Designing a small protein against a Klebsiella phage tail protein

How can a small helical protein grip a surface that mixes oily side chains with charges of both signs? This site, on a phage tail protein from Klebsiella pneumoniae, posed that problem: covering nonpolar patches is favorable, but polar groups stripped of water need new partners. Every structure and outcome here came from computation, and none was measured in a laboratory.

The target sequence: MATEYITNIYSSRALDCVNDIIGSIGEPSVTSLDTSNVDVVNALRILDRENRVVQSEGWTFNTLLNKKLLPDVFSNQIMWLPSYISLIEPSNRTRYINRSGFVYDRINETNYFSSPIIVNLIEYQDIDEMPDCFIQLIVARSIRRFNSEYFGA

The starting binder: MKEEVRKIIERFRKEVPEKLDDLLGNPGFSGDPIFRKIFEFILEYGPDGDEIELARILSEIATAKDPEEKEEFAEKFRKKLAEILDRIEEKLEK

Co-folded model of the target and the binder:
């Protein structure tokens, strides 16, 4: 597959999730997510998207409190790493945003930092690191979306 | 049909509290399929977001170490579920 998924396609939890999704329309379970089966490809795409959306809500398991982020000593910029969903300053939750791969301060209107920043970081967690109740939630949301796309609703 | 949805609501009103009581006795139970079924139902008949709120409470039950905290979150779960089911049932009666 040319498409890069955030979800680890070699995870047994991911395989179970996709099999639950395709099973909702009566499709037989598969033994691998590395396939060109259209239903598997669509289920995996939907699972990946729903997972990102739900994780963006911020949960105890994916939030690091008081994370210190240091600017690069040469550029004075702080990289927005691919795993970063949100950088939250409690007093102004929308202060820091991703602009072209770098942290942008909306209050000071700059992407240059002379000192570290302290934030609560919502960071993407892999499917193997999630609580079971979260898995149940994203599968339920994925089933709804998958059925809607499959039956044209 | 409205009648079928009302029957499902009555089943959840009875079964989910019973399953939750079993969960409080068995720490590894938070992945039980009944919780996915209730999330699917809420997604079908309720407003978006209610399933997330309910899932947060379930997550807190599963990770709480103090039995008193578990019971506090369990009561919060029961109340929130009842509120959600009442709203769905009220919409059906119109």
């Amino acid at each position: 597959m040319a498409t890069e998924y955030i979800t680890n396609i070699y995870s047994s939890r991911a395989l179970d999730c996709v099999n639950d999704i395709i099973g909702s329309i009566g499709e037989p379970s598969v033994t691998s997510l590395d396939t060109s089966n259209v239903d598997v490809v669509n289920a995996l795409r939907i699972l990946d998207r729903e997972n990102r959306v739900v994780q963006s809500e911020g949960w105890t398991f994916n939030t690091l409190l008081n994370k210190k982020l240091l600017p690069d000593v040469f550029s004075n910029q702080i990289m927005w790493l691919p795993s970063y969903i949100s950088l939250i300053e409690p007093s102004n939750r929308t202060r820091y945003i991703n602009r072209s791969g770098f942290v942008y301060d909306r209050i000071n209107e700059t992407n240059y930092f002379s000192s570290p920043i302290i934030v609560n970081l919502i960071e993407y967690q892999d499917i193997d690191e999630m609580p079971d109740c979260f898995i149940q939630l994203i599968v339920a949301r994925s089933i709804r979306r998958f059925n809607s796309e499959y039956f044209g609703a | 049909m409205k009648e079928e949805v009302r029957k499902i609501i009555e089943r959840f009103r009875k079964e989910v509290p019973e399953k939750l009581d079993d969960l409080l006795g068995n720490p590894g139970f938070s992945g039980d399929p009944i919780f996915r079924k209730i999330f699917e139902f809420i997604l079908e008949y309720g407003p978006d977001g209610d399933e997330i709120e309910l899932a947060r409470i379930l997550s807190e039950i599963a990770t709480a170490k103090d039995p008193e905290e578990k019971e506090e979150f369990a009561e919060k779960f029961r109340k929130k579920l009842a509120e959600i089911l009442d709203r769905i049932e009220e919409k059906l009666e119109k």

In the starting model, the binder's Phe39 and Leu43 covered a target helix around Leu137 and Ala140. Binder Arg36, Asp48 and Glu51 formed salt bridges with target Asp20, Arg144 and Arg141, respectively. Each candidate was compared with the parent sequence, the best design up to that point. All mutations were in the binder.

The first candidate, G31N, R56I and L58I, was a large predicted setback. In the parent, Gly31 hydrogen-bonded to target Gln136, Arg56 to the backbone of target Gly58, and Leu58 touched target Cys133. The mutant could not be placed reliably, so its contacts offered no explanation.

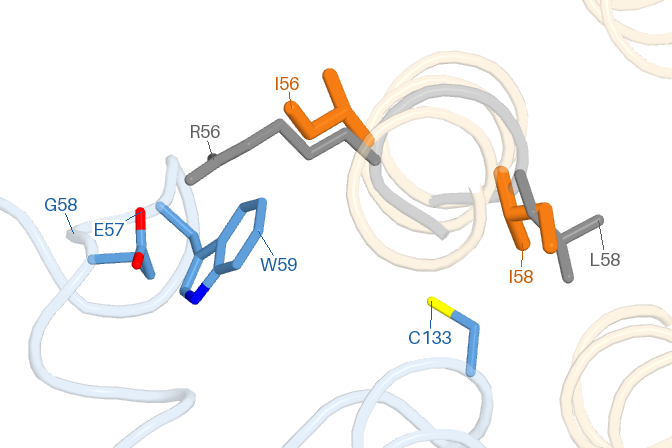
R56I and L58I near target Gly58, Trp59 and Cys133, with old side chains gray, new ones orange and target residues blue. These views use one predicted model apiece and draw its polar contacts as dashes; the discussion ignores those that don't recur across predictions.

When E40Q, L43E and R56E went in, predicted affinity fell sharply. Gln40 still touched target Ala140 and Glu56 found target Thr60, but Glu43 lost leucine's contact with Ala140. Binder Asp48 also lost its salt bridge. A carboxylate probably suited this partly nonpolar spot poorly.

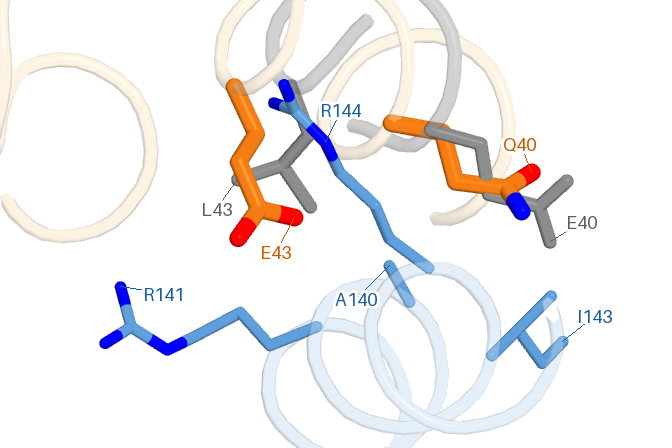
L43E and E40Q beside target Ala140, Arg141 and Arg144.

Following P27A, G28D and S59D, predicted affinity increased over the parent's. Loop positions 27 and 28 made no lasting contact before or after. Ser59 had only grazed target Cys133, whereas Asp59 lay against target Trp59 and Phe134 and hydrogen-bonded to Thr60, including its backbone. That anchor was a plausible source of the gain, though it was never tested alone. This became the parent sequence.

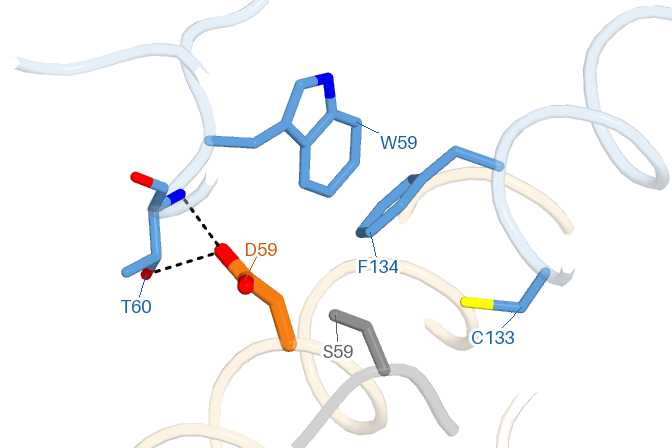
S59D near target Trp59, Thr60 and Phe134.

Carrying I52A, A55G and R56Q, the binder was expected to bind less readily. Ala52 touched target Trp59, but Gly55 lost alanine's contact with that ring. Gln56 reached target Thr60 while giving up arginine's salt bridge to Glu57 and hydrogen bond to Gly58. Glycine may also have loosened the helix.

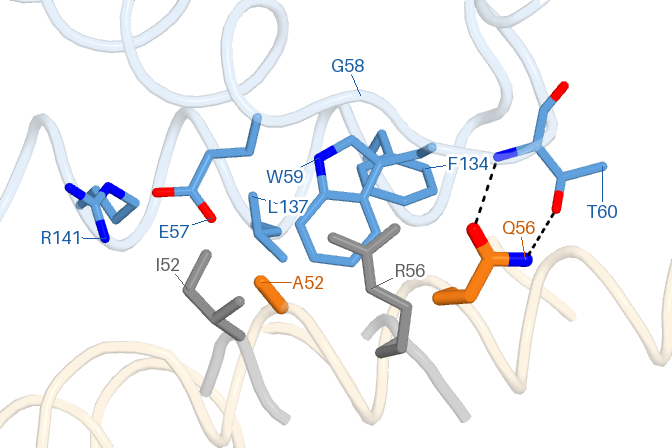
R56Q and I52A near target Glu57, Trp59 and Thr60.

Once R36A, F39N and L58D were in the sequence, predicted affinity was much lower. Ala36 could not reach target Asp20, Asn39 gave up phenylalanine's packing against target Gln136 and Leu137, and Asp58 scarcely met Cys133. Shorter side chains apparently left too much of the target helix uncovered.

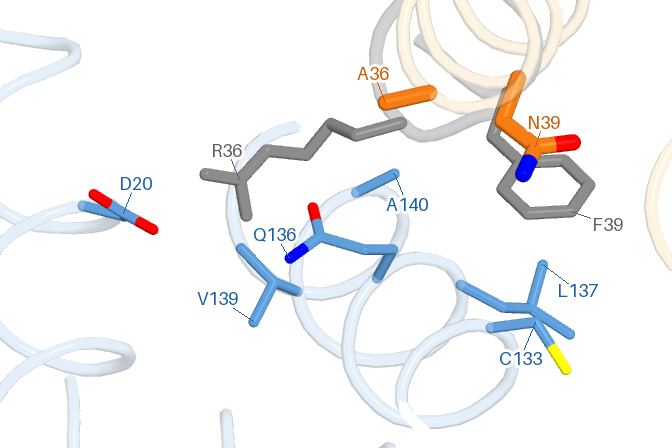
R36A and F39N near target Asp20, Gln136 and Leu137.

For F39Y, A55M and R56F, the prediction was a major setback. Tyr39 kept phenylalanine's partners, and Met55 spread from target Trp59 to Cys133, Phe134 and Leu137. Phe56, however, lost arginine's polar bonds, and binder Leu58 left Cys133. The added nonpolar bulk evidently did not compensate.

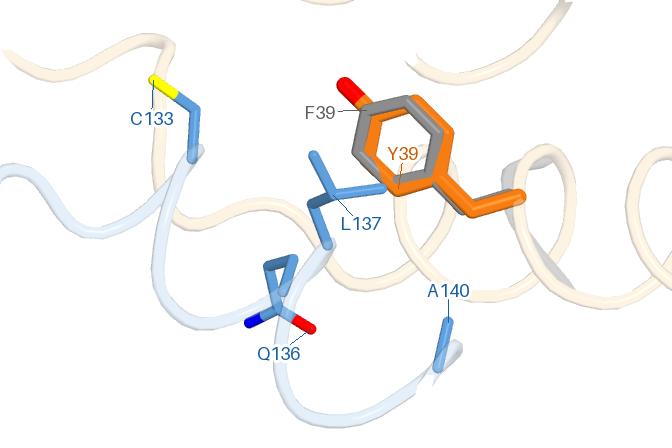
F39Y beside target Gln136 and Leu137.

When G31S, I52M and R56L were introduced, modelled affinity fell. Ser31 added contact with target Asp132, and Met52 settled against target Val54, Glu57 and Trp59. Leu56 retained Trp59 but could not supply arginine's salt bridge or hydrogen bond. Binder Ala55 and Asp59 both slipped off Trp59, perhaps offsetting the new packing.

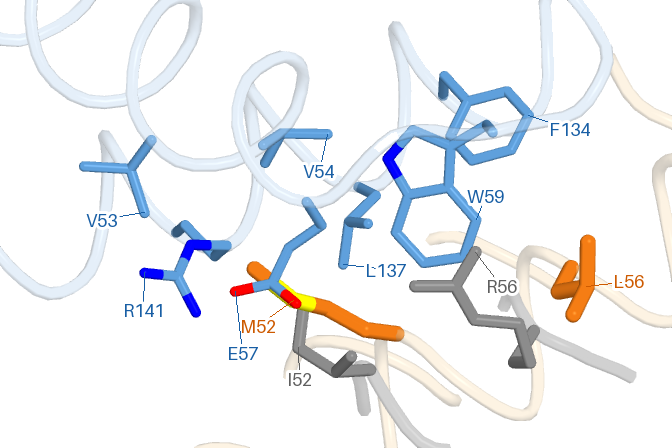
I52M and R56L near target Val54, Glu57 and Trp59.

Relative to the parent, computed affinity increased after S30D, G31S and T63N. Asp30 stayed against target Cys133, though without serine's backbone hydrogen bond, and Asn63 touched target Thr60 as threonine had. Ser31 traded glycine's bond to target Gln136 for one to Asp132, a natural partner for a hydroxyl. That bond may have helped, but it had not appeared with G31S in the previous candidate, so the surroundings seemed to matter. This became the parent sequence.

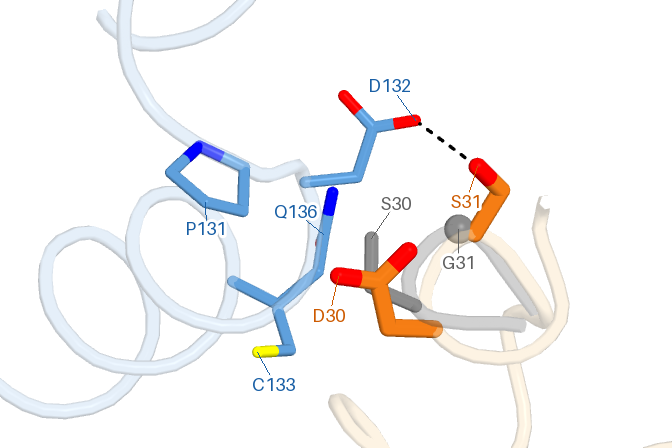
S30D and G31S near target Asp132, Cys133 and Gln136.

With F29V, R36L and R78K, the binder was predicted to bind less readily. Positions 29 and 78 had no persistent target partners either way. Leu36 packed along the target helix but lost arginine's salt bridge to Asp20, and binder Ser31 lost its bond to Asp132. Packing seemed a poor substitute for the charge pair.

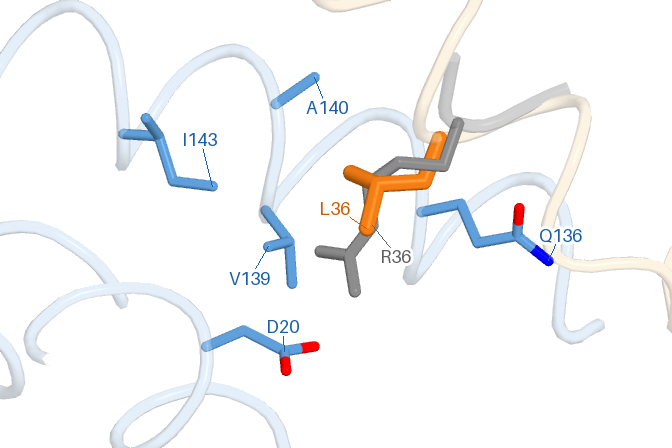
R36L near target Asp20, Gln136 and Val139.

Once S31A, F39E and R56Y were in place, expected affinity was far lower. Ala31 lacked the hydroxyl for target Asp132, and Tyr56 kept only arginine's contact with Trp59. Glu39 lost target Gln136 and put a charge against nonpolar Leu137. Binder Asp30 also approached Asp132, probably adding repulsion.

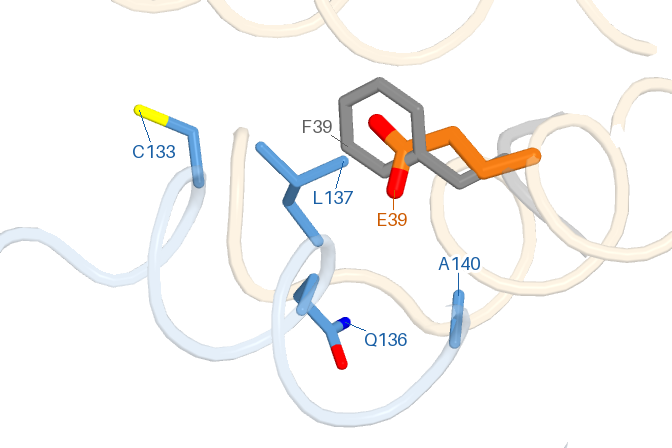
F39E beside target Gln136 and Leu137.

The verdict on D30N, R56K and L58M was a predicted setback. Met58 preserved contact with target Cys133, but Asn30 lost it, and binder Ser31's hydrogen bond disappeared. Lys56 bonded to the backbone of target Glu57 and Gly58 without reproducing arginine's salt bridge, suggesting that positive charge alone was insufficient.

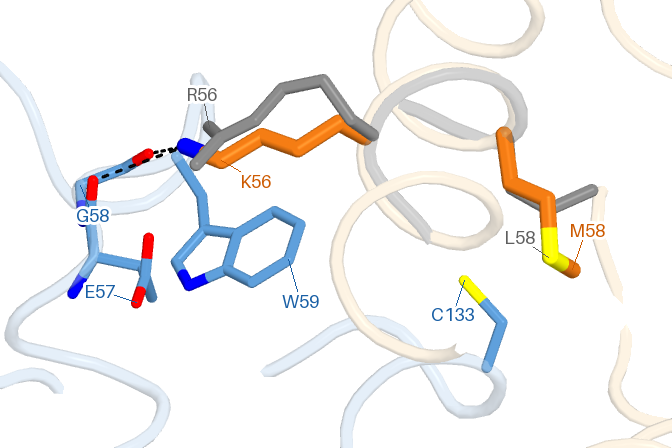
R56K and L58M near target Glu57, Gly58 and Cys133.

When D30S, S31P and N63T went in, predicted affinity dropped steeply. Thr63 still touched target Thr60, but Ser30 left Cys133, and Pro31 lay against Asp132 with no hydrogen bond to offer. Proline may have distorted the loop, since these modest losses did not fully explain so large a fall.

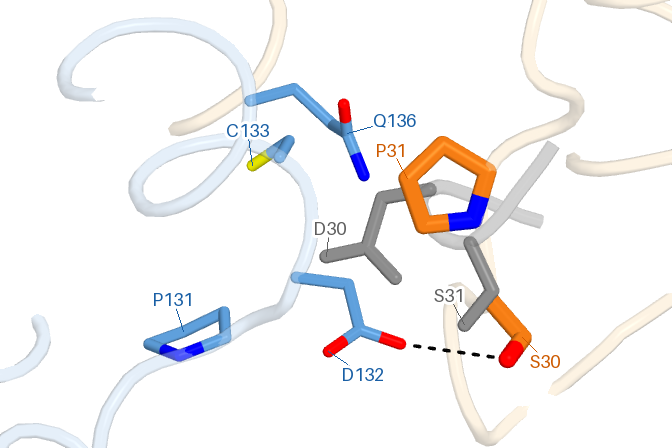
S31P and D30S near target Asp132 and Cys133.

Following E40S, L43I and E51R, predicted affinity decreased greatly against the parent's. No dependable bound arrangement emerged. The original residues had covered target Ala140 and Leu137, with Glu51 paired to Arg141. Reversing that charge could have caused repulsion, though there were no contacts to confirm it.

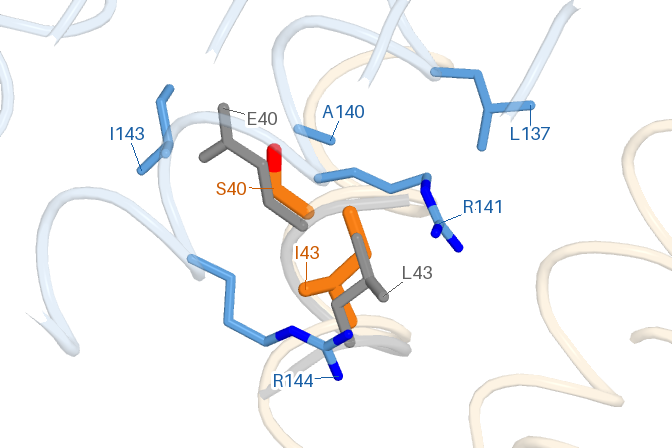
L43I and E40S near target Ala140, Arg141 and Arg144, with the variant laid onto the parent's pose.

Bearing S31P, A55S and L58M, the binder was expected to bind less readily. Ser55 kept contact with target Trp59, while Met58 only brushed Cys133. Pro31 gained contact with Cys133 and a backbone bond to Gln136 but lost serine's bond to Asp132. Binder Asp30 left Cys133 and sat near Asp132, a likely repulsive pairing.

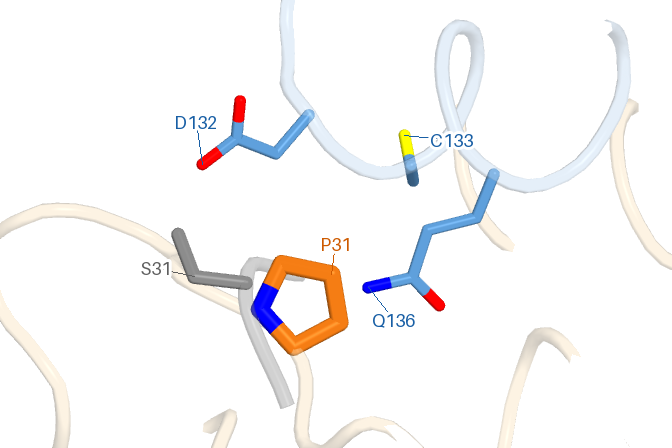
S31P near target Asp132, Cys133 and Gln136.

Once S31K, L43E and A55G were present, modelled affinity was much lower. Lys31 touched target Asp132 without serine's hydrogen bond, and Gly55 scarcely reached Trp59. Glu43 gained a salt bridge to target Arg145, but again its Ala140 contact and binder Asp48's bridge to Arg144 vanished. The neighboring carboxylates may have competed.

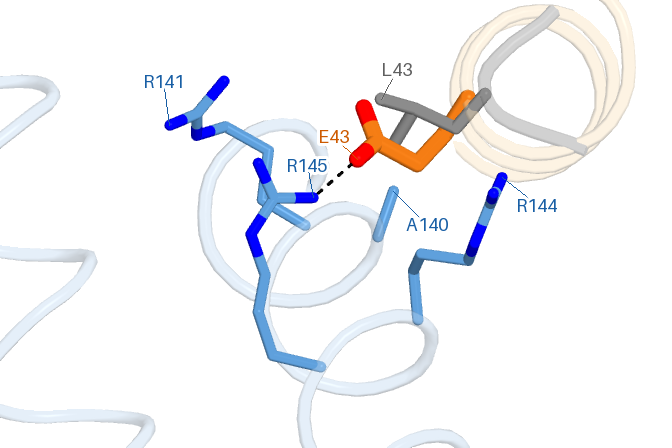
L43E near target Ala140, Arg144 and Arg145.

For D30G, A55R and R56M, the prediction was a severe setback. The parent residues had engaged target Cys133, Trp59, Glu57 and Gly58, but the mutant yielded no trustworthy complex. Arginine may have been too large for alanine's place beside Trp59, although that remained conjecture.

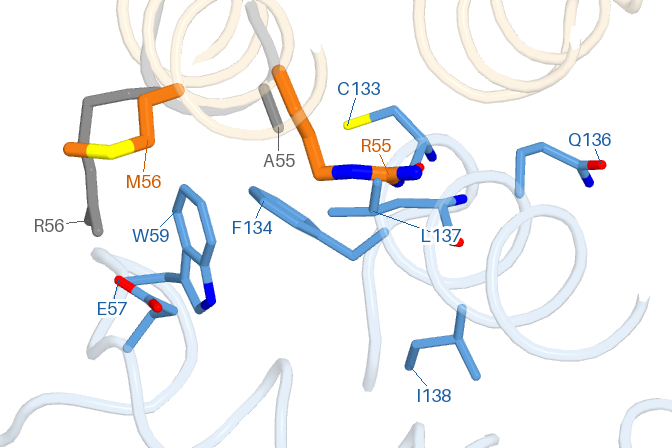
R56M and A55R near target Glu57, Trp59 and Phe134, with the variant laid onto the parent's pose.

The best design therefore carried P27A, G28D, S30D, G31S, S59D and T63N. It was predicted to bind better than the starting sequence, with a confidently modelled interface.

Its sequence: MKEEVRKIIERFRKEVPEKLDDLLGNADFDSDPIFRKIFEFILEYGPDGDEIELARILDEIANAKDPEEKEEFAEKFRKKLAEILDRIEEKLEK

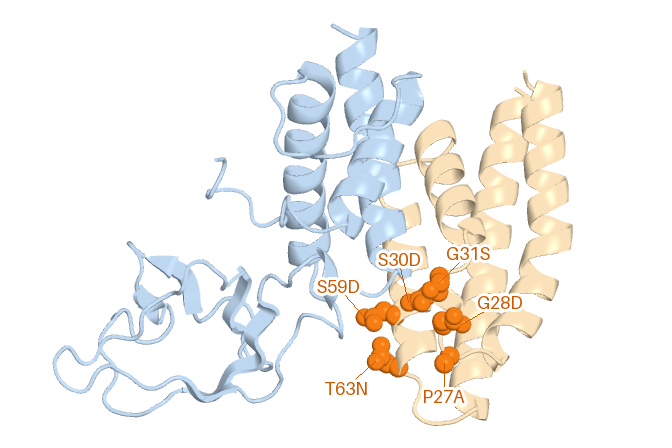
The whole final complex, with the target pale blue, the binder pale orange and side chains that differ from the start as orange spheres.

What did this target want from a binder? Mutations came in groups, so lessons about single positions remained inferences. The predictions favored a nonpolar center, with binder Phe39 and Leu43 over target Leu137 and Ala140, Leu58 against Cys133, and Ile52 and a small Ala55 beside Trp59. Around it they favored matched charges: binder Arg36 with target Asp20, Asp48 with Arg144, Glu51 with Arg141, and Arg56 with Glu57. At the edges they favored short hydrogen-bonding side chains, binder Asp59 for target Thr60 and Ser31 for Asp132. They disfavored candidates that put acids at binder positions 39 or 43, proline at 31, or glycine or bulky residues at 55, and every candidate that replaced Arg36 or Arg56.